# Substitutions in a nanobody against a Vitis glutaredoxin domain

The starting design is a nanobody (VHH) modelled against a glutaredoxin domain-containing protein from Vitis.

Target sequence: MKCGITLTLFVLTASLCLPSSAAADHSSSDAAADFVKKTISSHKIAIFSKSYCPYCKRAKAVFKELNQVPYVVELDQREDGWNIQDALSGMVGRRTVPQVFINGKHIGGSDDTVEAYQSGDLAKLLGIAEEDSDDL

Starting nanobody: QVQLQESGGGLVQAGGSLRLSCAASGSLSSITVMGWYRQAPGKQRELVAAILSDGDTKYANSVKGRFTISRDNAANTVYLQMNSLKPEDTAVYYCNVLDDDGGSTYIEYWGQGTQVTVSS

Residues are numbered sequentially along each chain, not by an antibody scheme. Every structure and every effect on binding below is computed from a prediction of the interface, and none is measured.

The nanobody sits over the target's Y52-C53-P54-Y55 stretch, where a loop enters a helix. CDR1, CDR2 and nearby framework residues gather around target Y52 and P54. CDR3 reaches target Y55 and the loop from R94 to P98, and forms backbone hydrogen bonds with target V97 and S110. To one side, framework R45 and W110 rest against target W82.

## Design 1: L52→F + S104→F

In the starting design, L52 of CDR2 lies against target P54. S104 of CDR3 pairs its backbone with target S110 and hydrogen bonds to target D112.

The combination is predicted to impair binding, and the model finds no reliable placement for the variant. A phenyl ring at 104 cannot replace the serine hydroxyl and may crowd a polar site, though either substitution could be responsible.

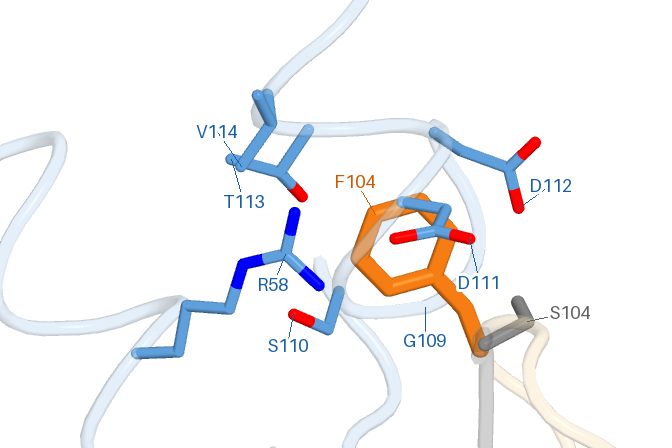
S104→F, laid onto the earlier design's pose near target S110, D111 and D112, with the old side chain gray, the new one orange and target residues blue. Here and below, any dashes link polar atoms that lie close in one sampled model; the discussion ignores those that don't recur across predictions.

## Design 2: L98→D + T105→G + E108→D

All three positions lie in CDR3. L98 only grazes target Y52 and C53. T105 hydrogen bonds to target R94 and T96 and rests along T96 to P98. E108 forms salt bridges with target K50 and R95 and a hydrogen bond with Q85.

The result is a large predicted gain. D98 takes over the salt bridge to target K50 and both hydrogen bonds to and lies against target Y52, while D108 keeps the bridge to target R95. G105 makes little contact, but binder D101 and I107 now reach target T96. Giving each basic residue its own short acidic partner may seat the loop better, despite some lost CDR1 and framework contacts. All three substitutions carry forward.

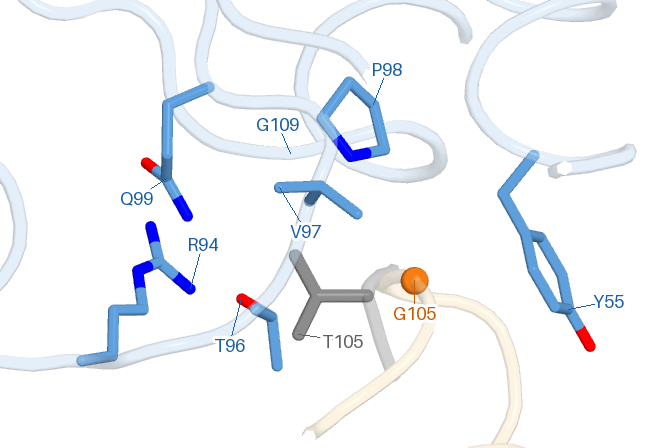
T105→G beside target R94, T96, V97 and P98.

## Design 3: G103→K + S104→D

In CDR3, G103 sits loosely near target Y55, R58, S110 and D111, and S104 holds its backbone bond to target S110.

Against the best design so far, this is a predicted loss. K103 finds no firm partner. D104 gains a salt bridge with target R94 and hydrogen bonds to the target backbone, but brings its negative charge close to target D111 and D112. That repulsion, or the loss of glycine's flexibility, may outweigh the added contacts.

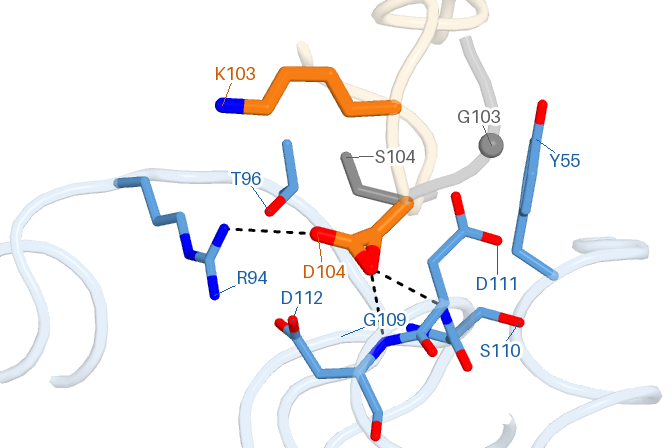
G103→K and S104→D near target Y55, R94, D111 and D112.

## Design 4: G105→S

Binder G105 lightly brushes target Y55, V97 and P98.

Predicted binding is essentially unchanged, so glycine stays. S105 meets target T96, but binder D101 loses its contact there and binder S104 loses its backbone bond to target S110. The exchange appears to be roughly even.

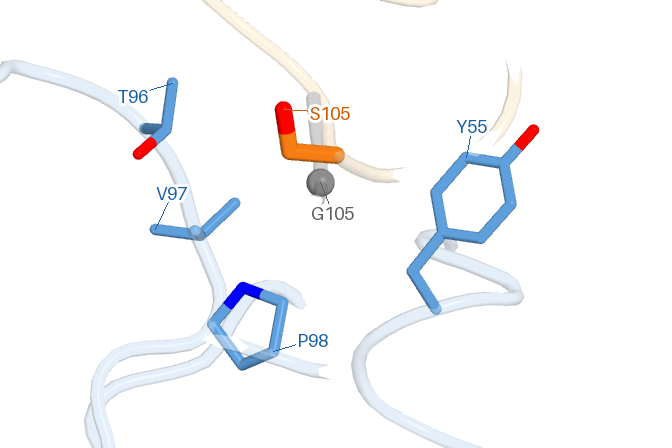
G105→S among target Y55, T96, V97 and P98.

## Design 5: V33→K + D100→F + G102→A

V33 of CDR1 touches target Y52. In CDR3, D100 lies against target Y55 and hydrogen bonds to it, while G102 barely reaches target Y55 and D111.

Together these are predicted to impair binding severely, leaving no trustworthy pose. Plausible costs include a charge pushed against an aromatic ring at 33, a lost hydrogen bond at 100 and a stiffer turn at 102. Their shares cannot be separated.

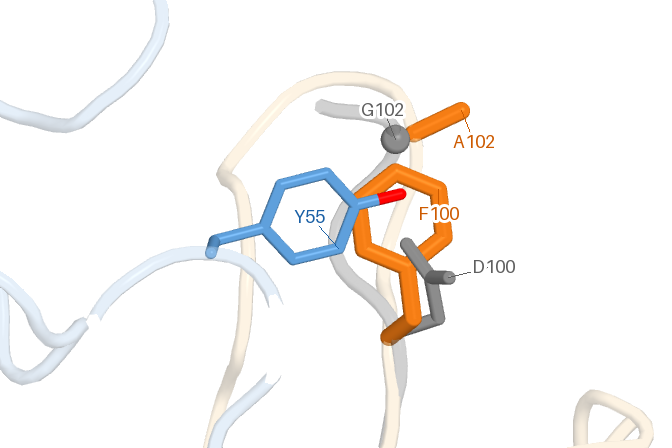
D100→F and G102→A beside target Y55.

## Design 6: K58→I + S104→T

In the best design so far, K58 of CDR2 forms a salt bridge with target D76 and a hydrogen bond to its backbone. Binder S104 pairs with the backbone of target S110.

This pair is predicted to improve binding, and both substitutions are kept. I58 lies against target Y52, and T104 preserves the backbone bond. New contacts also join binder I31 to target Y55 and binder I107 to target R95. Nonpolar cover for the tyrosine ring may be worth more than an exposed salt bridge, for which water competes.

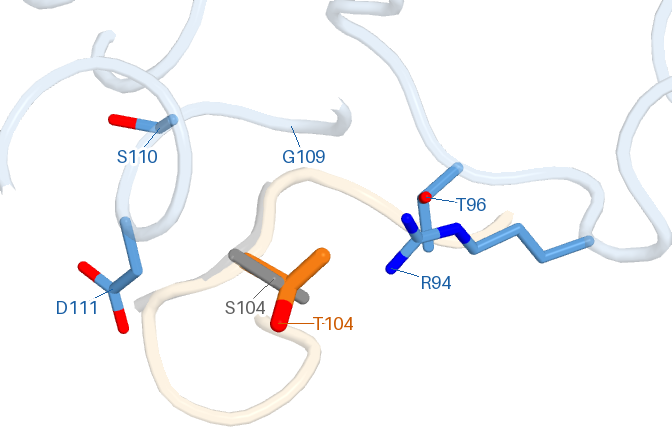
S104→T near target R94, T96, S110 and D111.

## Design 7: D100→E + T104→R + D108→E

Within CDR3, D100 hydrogen bonds to target Y55, T104 pairs with the backbone of target S110, and D108 forms a salt bridge with target R95.

A large predicted loss follows, with no dependable pose to inspect. Every side chain grows longer, so the loop may no longer fit even though both acids keep their charge. Arginine at 104 could also be repelled by nearby target R94.

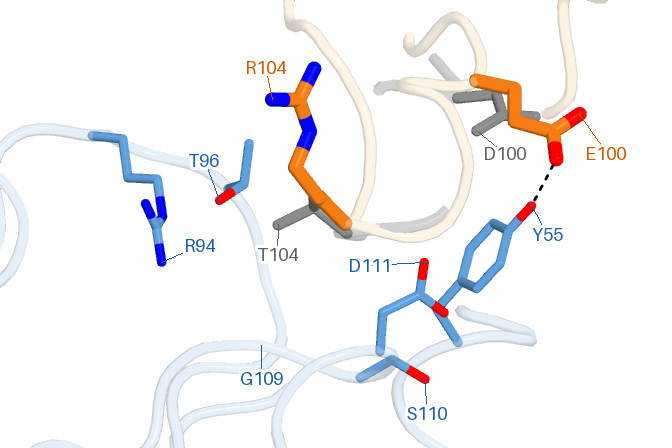
T104→R and D100→E near target Y55, R94, S110 and D111.

## Design 8: L52→V + S53→F

In CDR2, L52 now rests on target Y52, while S53 has no consistent contact with the target.

The outcome is a predicted gain, making this the best design so far. Binder V52 keeps the contact with target Y52, and binder F53 settles against target P54. Aromatic rings stack well on proline, and the smaller valine may leave room for that arrangement, although the two effects are not separated here.

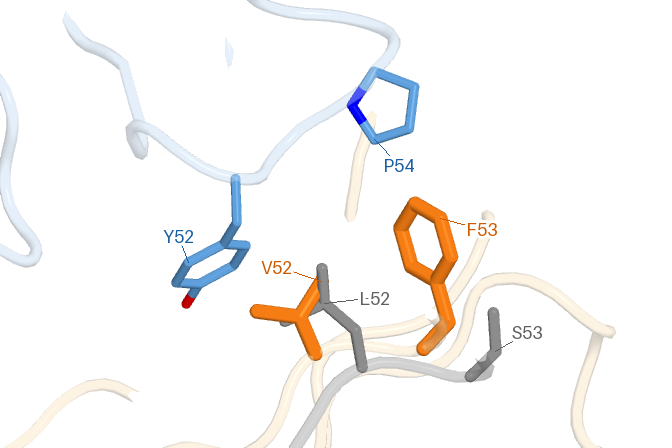
L52→V and S53→F facing target Y52 and P54.

## Design 9: I58→A + I107→T

Binder I58 covers part of target Y52, and binder I107 lies along target R95 and T96.

Predicted binding falls sharply. A58 still reaches target Y52, but T107 keeps only a faint contact with target T96. Binder D98 also loses its hydrogen bond and close contact with target Y52. Both substitutions remove nonpolar bulk, which probably loosens the fit in ways that new contacts elsewhere cannot repay.

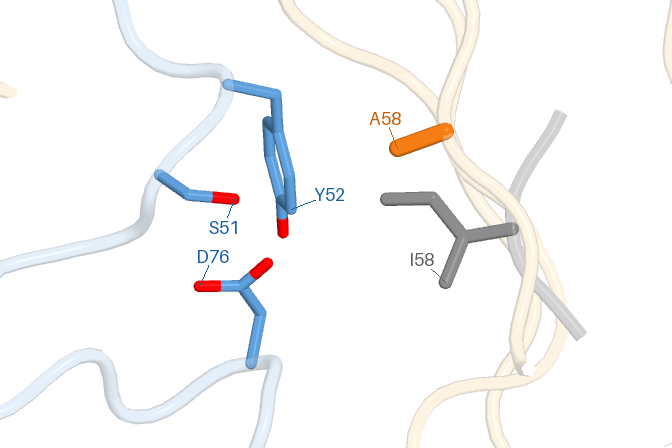
I58→A near target S51, Y52 and D76.

## Design 10: G105→S

This substitution returns in a design that now carries V52, F53, I58 and T104. Binder G105 still only skims target Y55, V97 and P98.

Again the prediction hardly moves, and glycine is retained. S105 touches target T96 at the expense of binder D101, and binder T104 exchanges its backbone bond to target S110 for contact with D111. Serine seems to redistribute contacts without a net benefit.

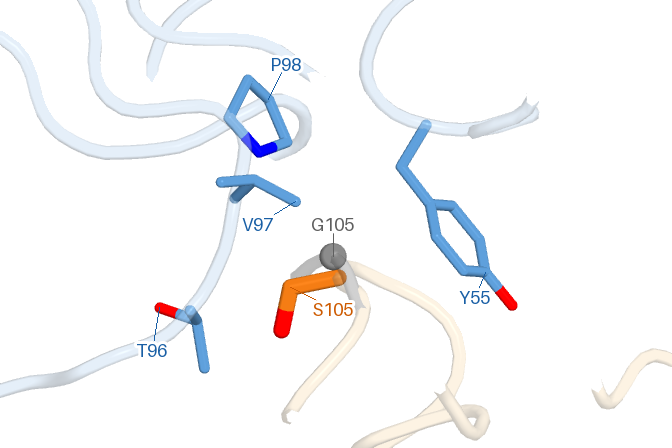
G105→S beside target Y55, T96, V97 and P98.

## Design 11: F53→S + D108→E

Binder F53 sits against target P54. Binder D108 lies against target R95 and forms a salt bridge with it.

Restoring these two starting residues is predicted to impair binding greatly, and the model cannot place the variant with confidence. Serine gives up the ring that covers the proline, and glutamate may hold its charge too far out for the present loop. Either could contribute.

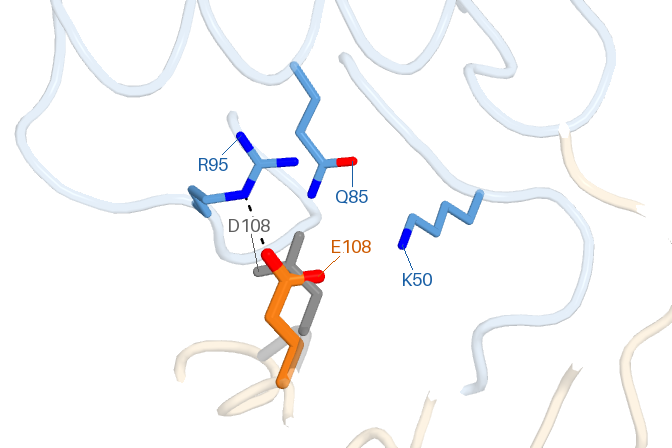
D108→E near target K50, Q85 and R95.

## Design 12: V52→L + G105→S + D108→E

Binder V52 contacts target Y52, G105 sits lightly by target Y55, V97 and P98, and D108 pairs with target R95.

This too is a large predicted loss. L52 hardly reaches target Y52, and binder F53 comes off target P54. E108 keeps the salt bridge and adds a hydrogen bond to target Q85, but no longer lies closely against R95. S105 makes its familiar trade at target T96. Because G105→S alone is neutral, the longer side chains at 52 and 108 are the likelier causes.

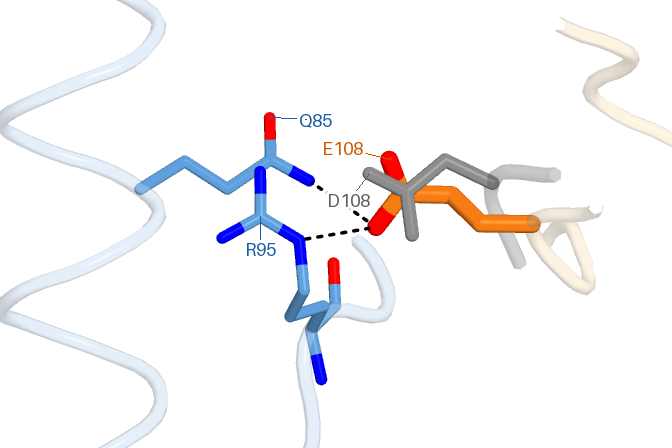
D108→E beside target Q85 and R95.

## Design 13: Y106→I

Y106 of CDR3 lies against target Y52, C53 and P54, and its backbone hydrogen bonds to that of target V97.

On its own, this substitution is predicted to improve binding, and it carries forward. I106 keeps the backbone bond and nestles among target Y52, C53, Y55 and V97. Binder I31 picks up target P54, and binder G103 gains a backbone bond with target D111. A compact, branched side chain seems to fit this nonpolar hollow better than a long, flat ring.

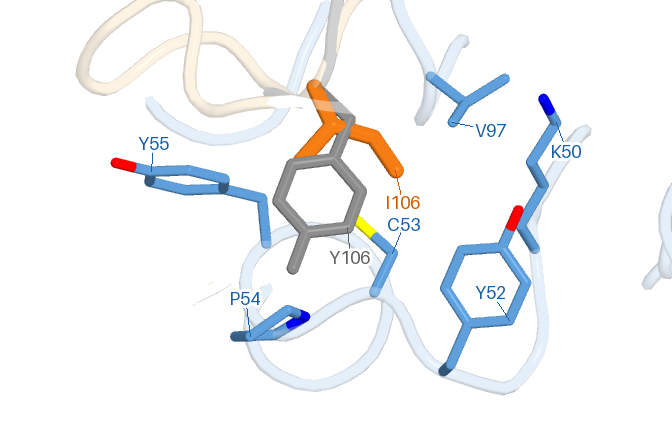
Y106→I among target Y52, C53, P54, Y55 and V97.

## Design 14: I58→W + I106→V

Binder I58 rests on target Y52, and binder I106 fills the space bounded by target Y52, C53, Y55 and V97.

The pair brings a steep predicted loss. W58 leaves target Y52 and only brushes target D76 and Q77. V106 retains the backbone bond, but its side chain lies only against target Y55. Binder F53 also loses target P54. Tryptophan may be too large for its site and valine too small, both leaving the target's Y52 less well covered.

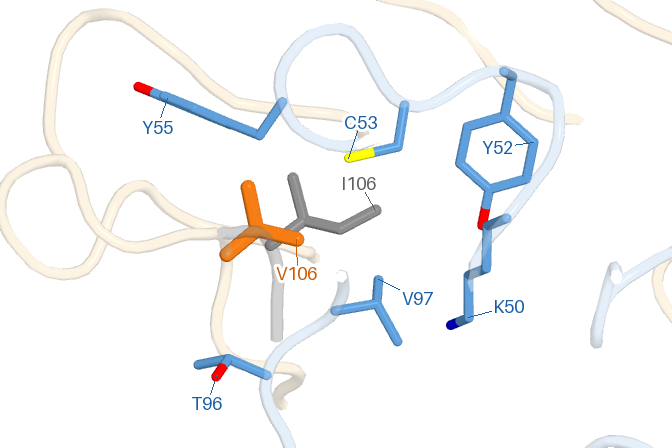
I106→V near target Y52, C53, Y55 and V97.

## Design 15: T104→S + D108→E

Binder T104 holds the backbone bond to target S110, and binder D108 holds the salt bridge to target R95.

Although both substitutions are conservative, they are predicted to impair binding heavily, and no convincing pose emerges. Suspicion falls on E108, which is also present in the large losses of designs 7, 11 and 12.

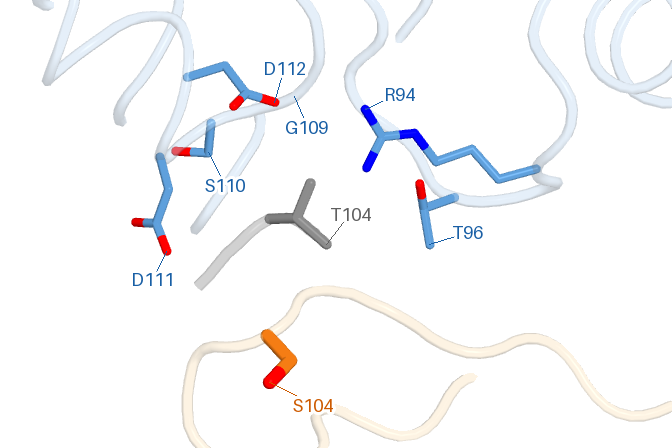
T104→S, laid onto the earlier design's pose near target R94, S110, D111 and D112.

## Design 16: T104→S

Here only binder T104 changes, the residue whose backbone pairs with target S110.

There is no appreciable predicted change, and threonine stays. S104 keeps the backbone bond, though binder G103 loses its bond to target R58. This points to D108→E as the main cause of the loss in design 15. It also suggests, across different backgrounds, that K58→I matters more than S104→T in design 6.

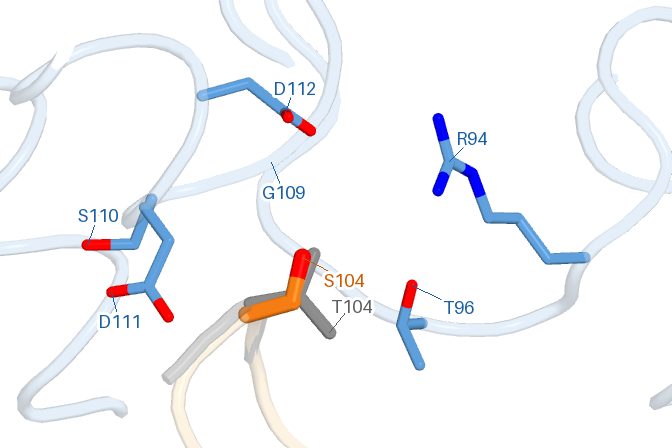
T104→S beside target R94, T96, S110 and D111.

## The best design overall

Design 13 is the best of the series, with a confidently modelled interface and a large predicted gain over the start. It carries L52→V + S53→F + K58→I + L98→D + S104→T + T105→G + Y106→I + E108→D.

Final nanobody: QVQLQESGGGLVQAGGSLRLSCAASGSLSSITVMGWYRQAPGKQRELVAAIVFDGDTIYANSVKGRFTISRDNAANTVYLQMNSLKPEDTAVYYCNVDDDDGGTGIIDYWGQGTQVTVSS

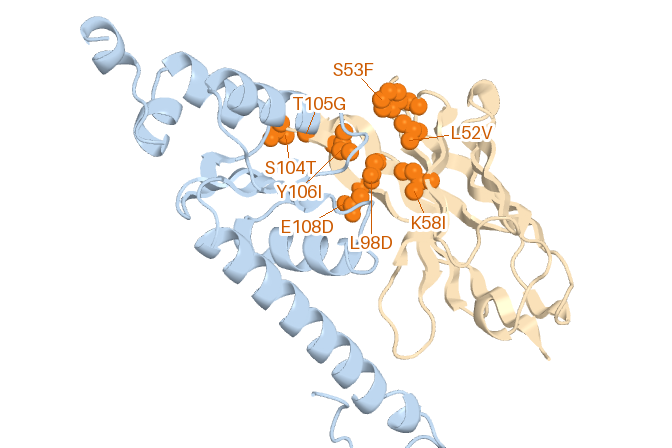
The final complex, with the target pale blue, the nanobody pale orange and the side chains that differ from the start shown as orange spheres.

## What this target wants from a binder

The predictions favor closely fitted nonpolar side chains around the target's Y52 to Y55 stretch. Binder V33, V52 and I58 cover target Y52, F53 covers target P54, and I106 fills the hollow beside target C53 and V97. Binder I107 lies along target R95 and T96, while the framework holds target W82. Of the gains, only that from I106 is shown by a single substitution.

The favored polar partners are short acids: binder D98 for target K50 and Y52, D100 for target Y55, and D108 for target R95. The tip of CDR3 binds largely through its backbone and does best with small residues: glycine at 102 and 103, serine or threonine at 104, and glycine or serine at 105.

The clearest thing to avoid is glutamate at binder position 108 in the redesigned loop. Bulky or charged residues at 104, alanine or tryptophan at 58, valine at 106 and threonine at 107 also accompany predicted losses, though only in combinations. An added salt bridge or hydrogen bond does not guarantee a predicted gain, and fit appears to matter more.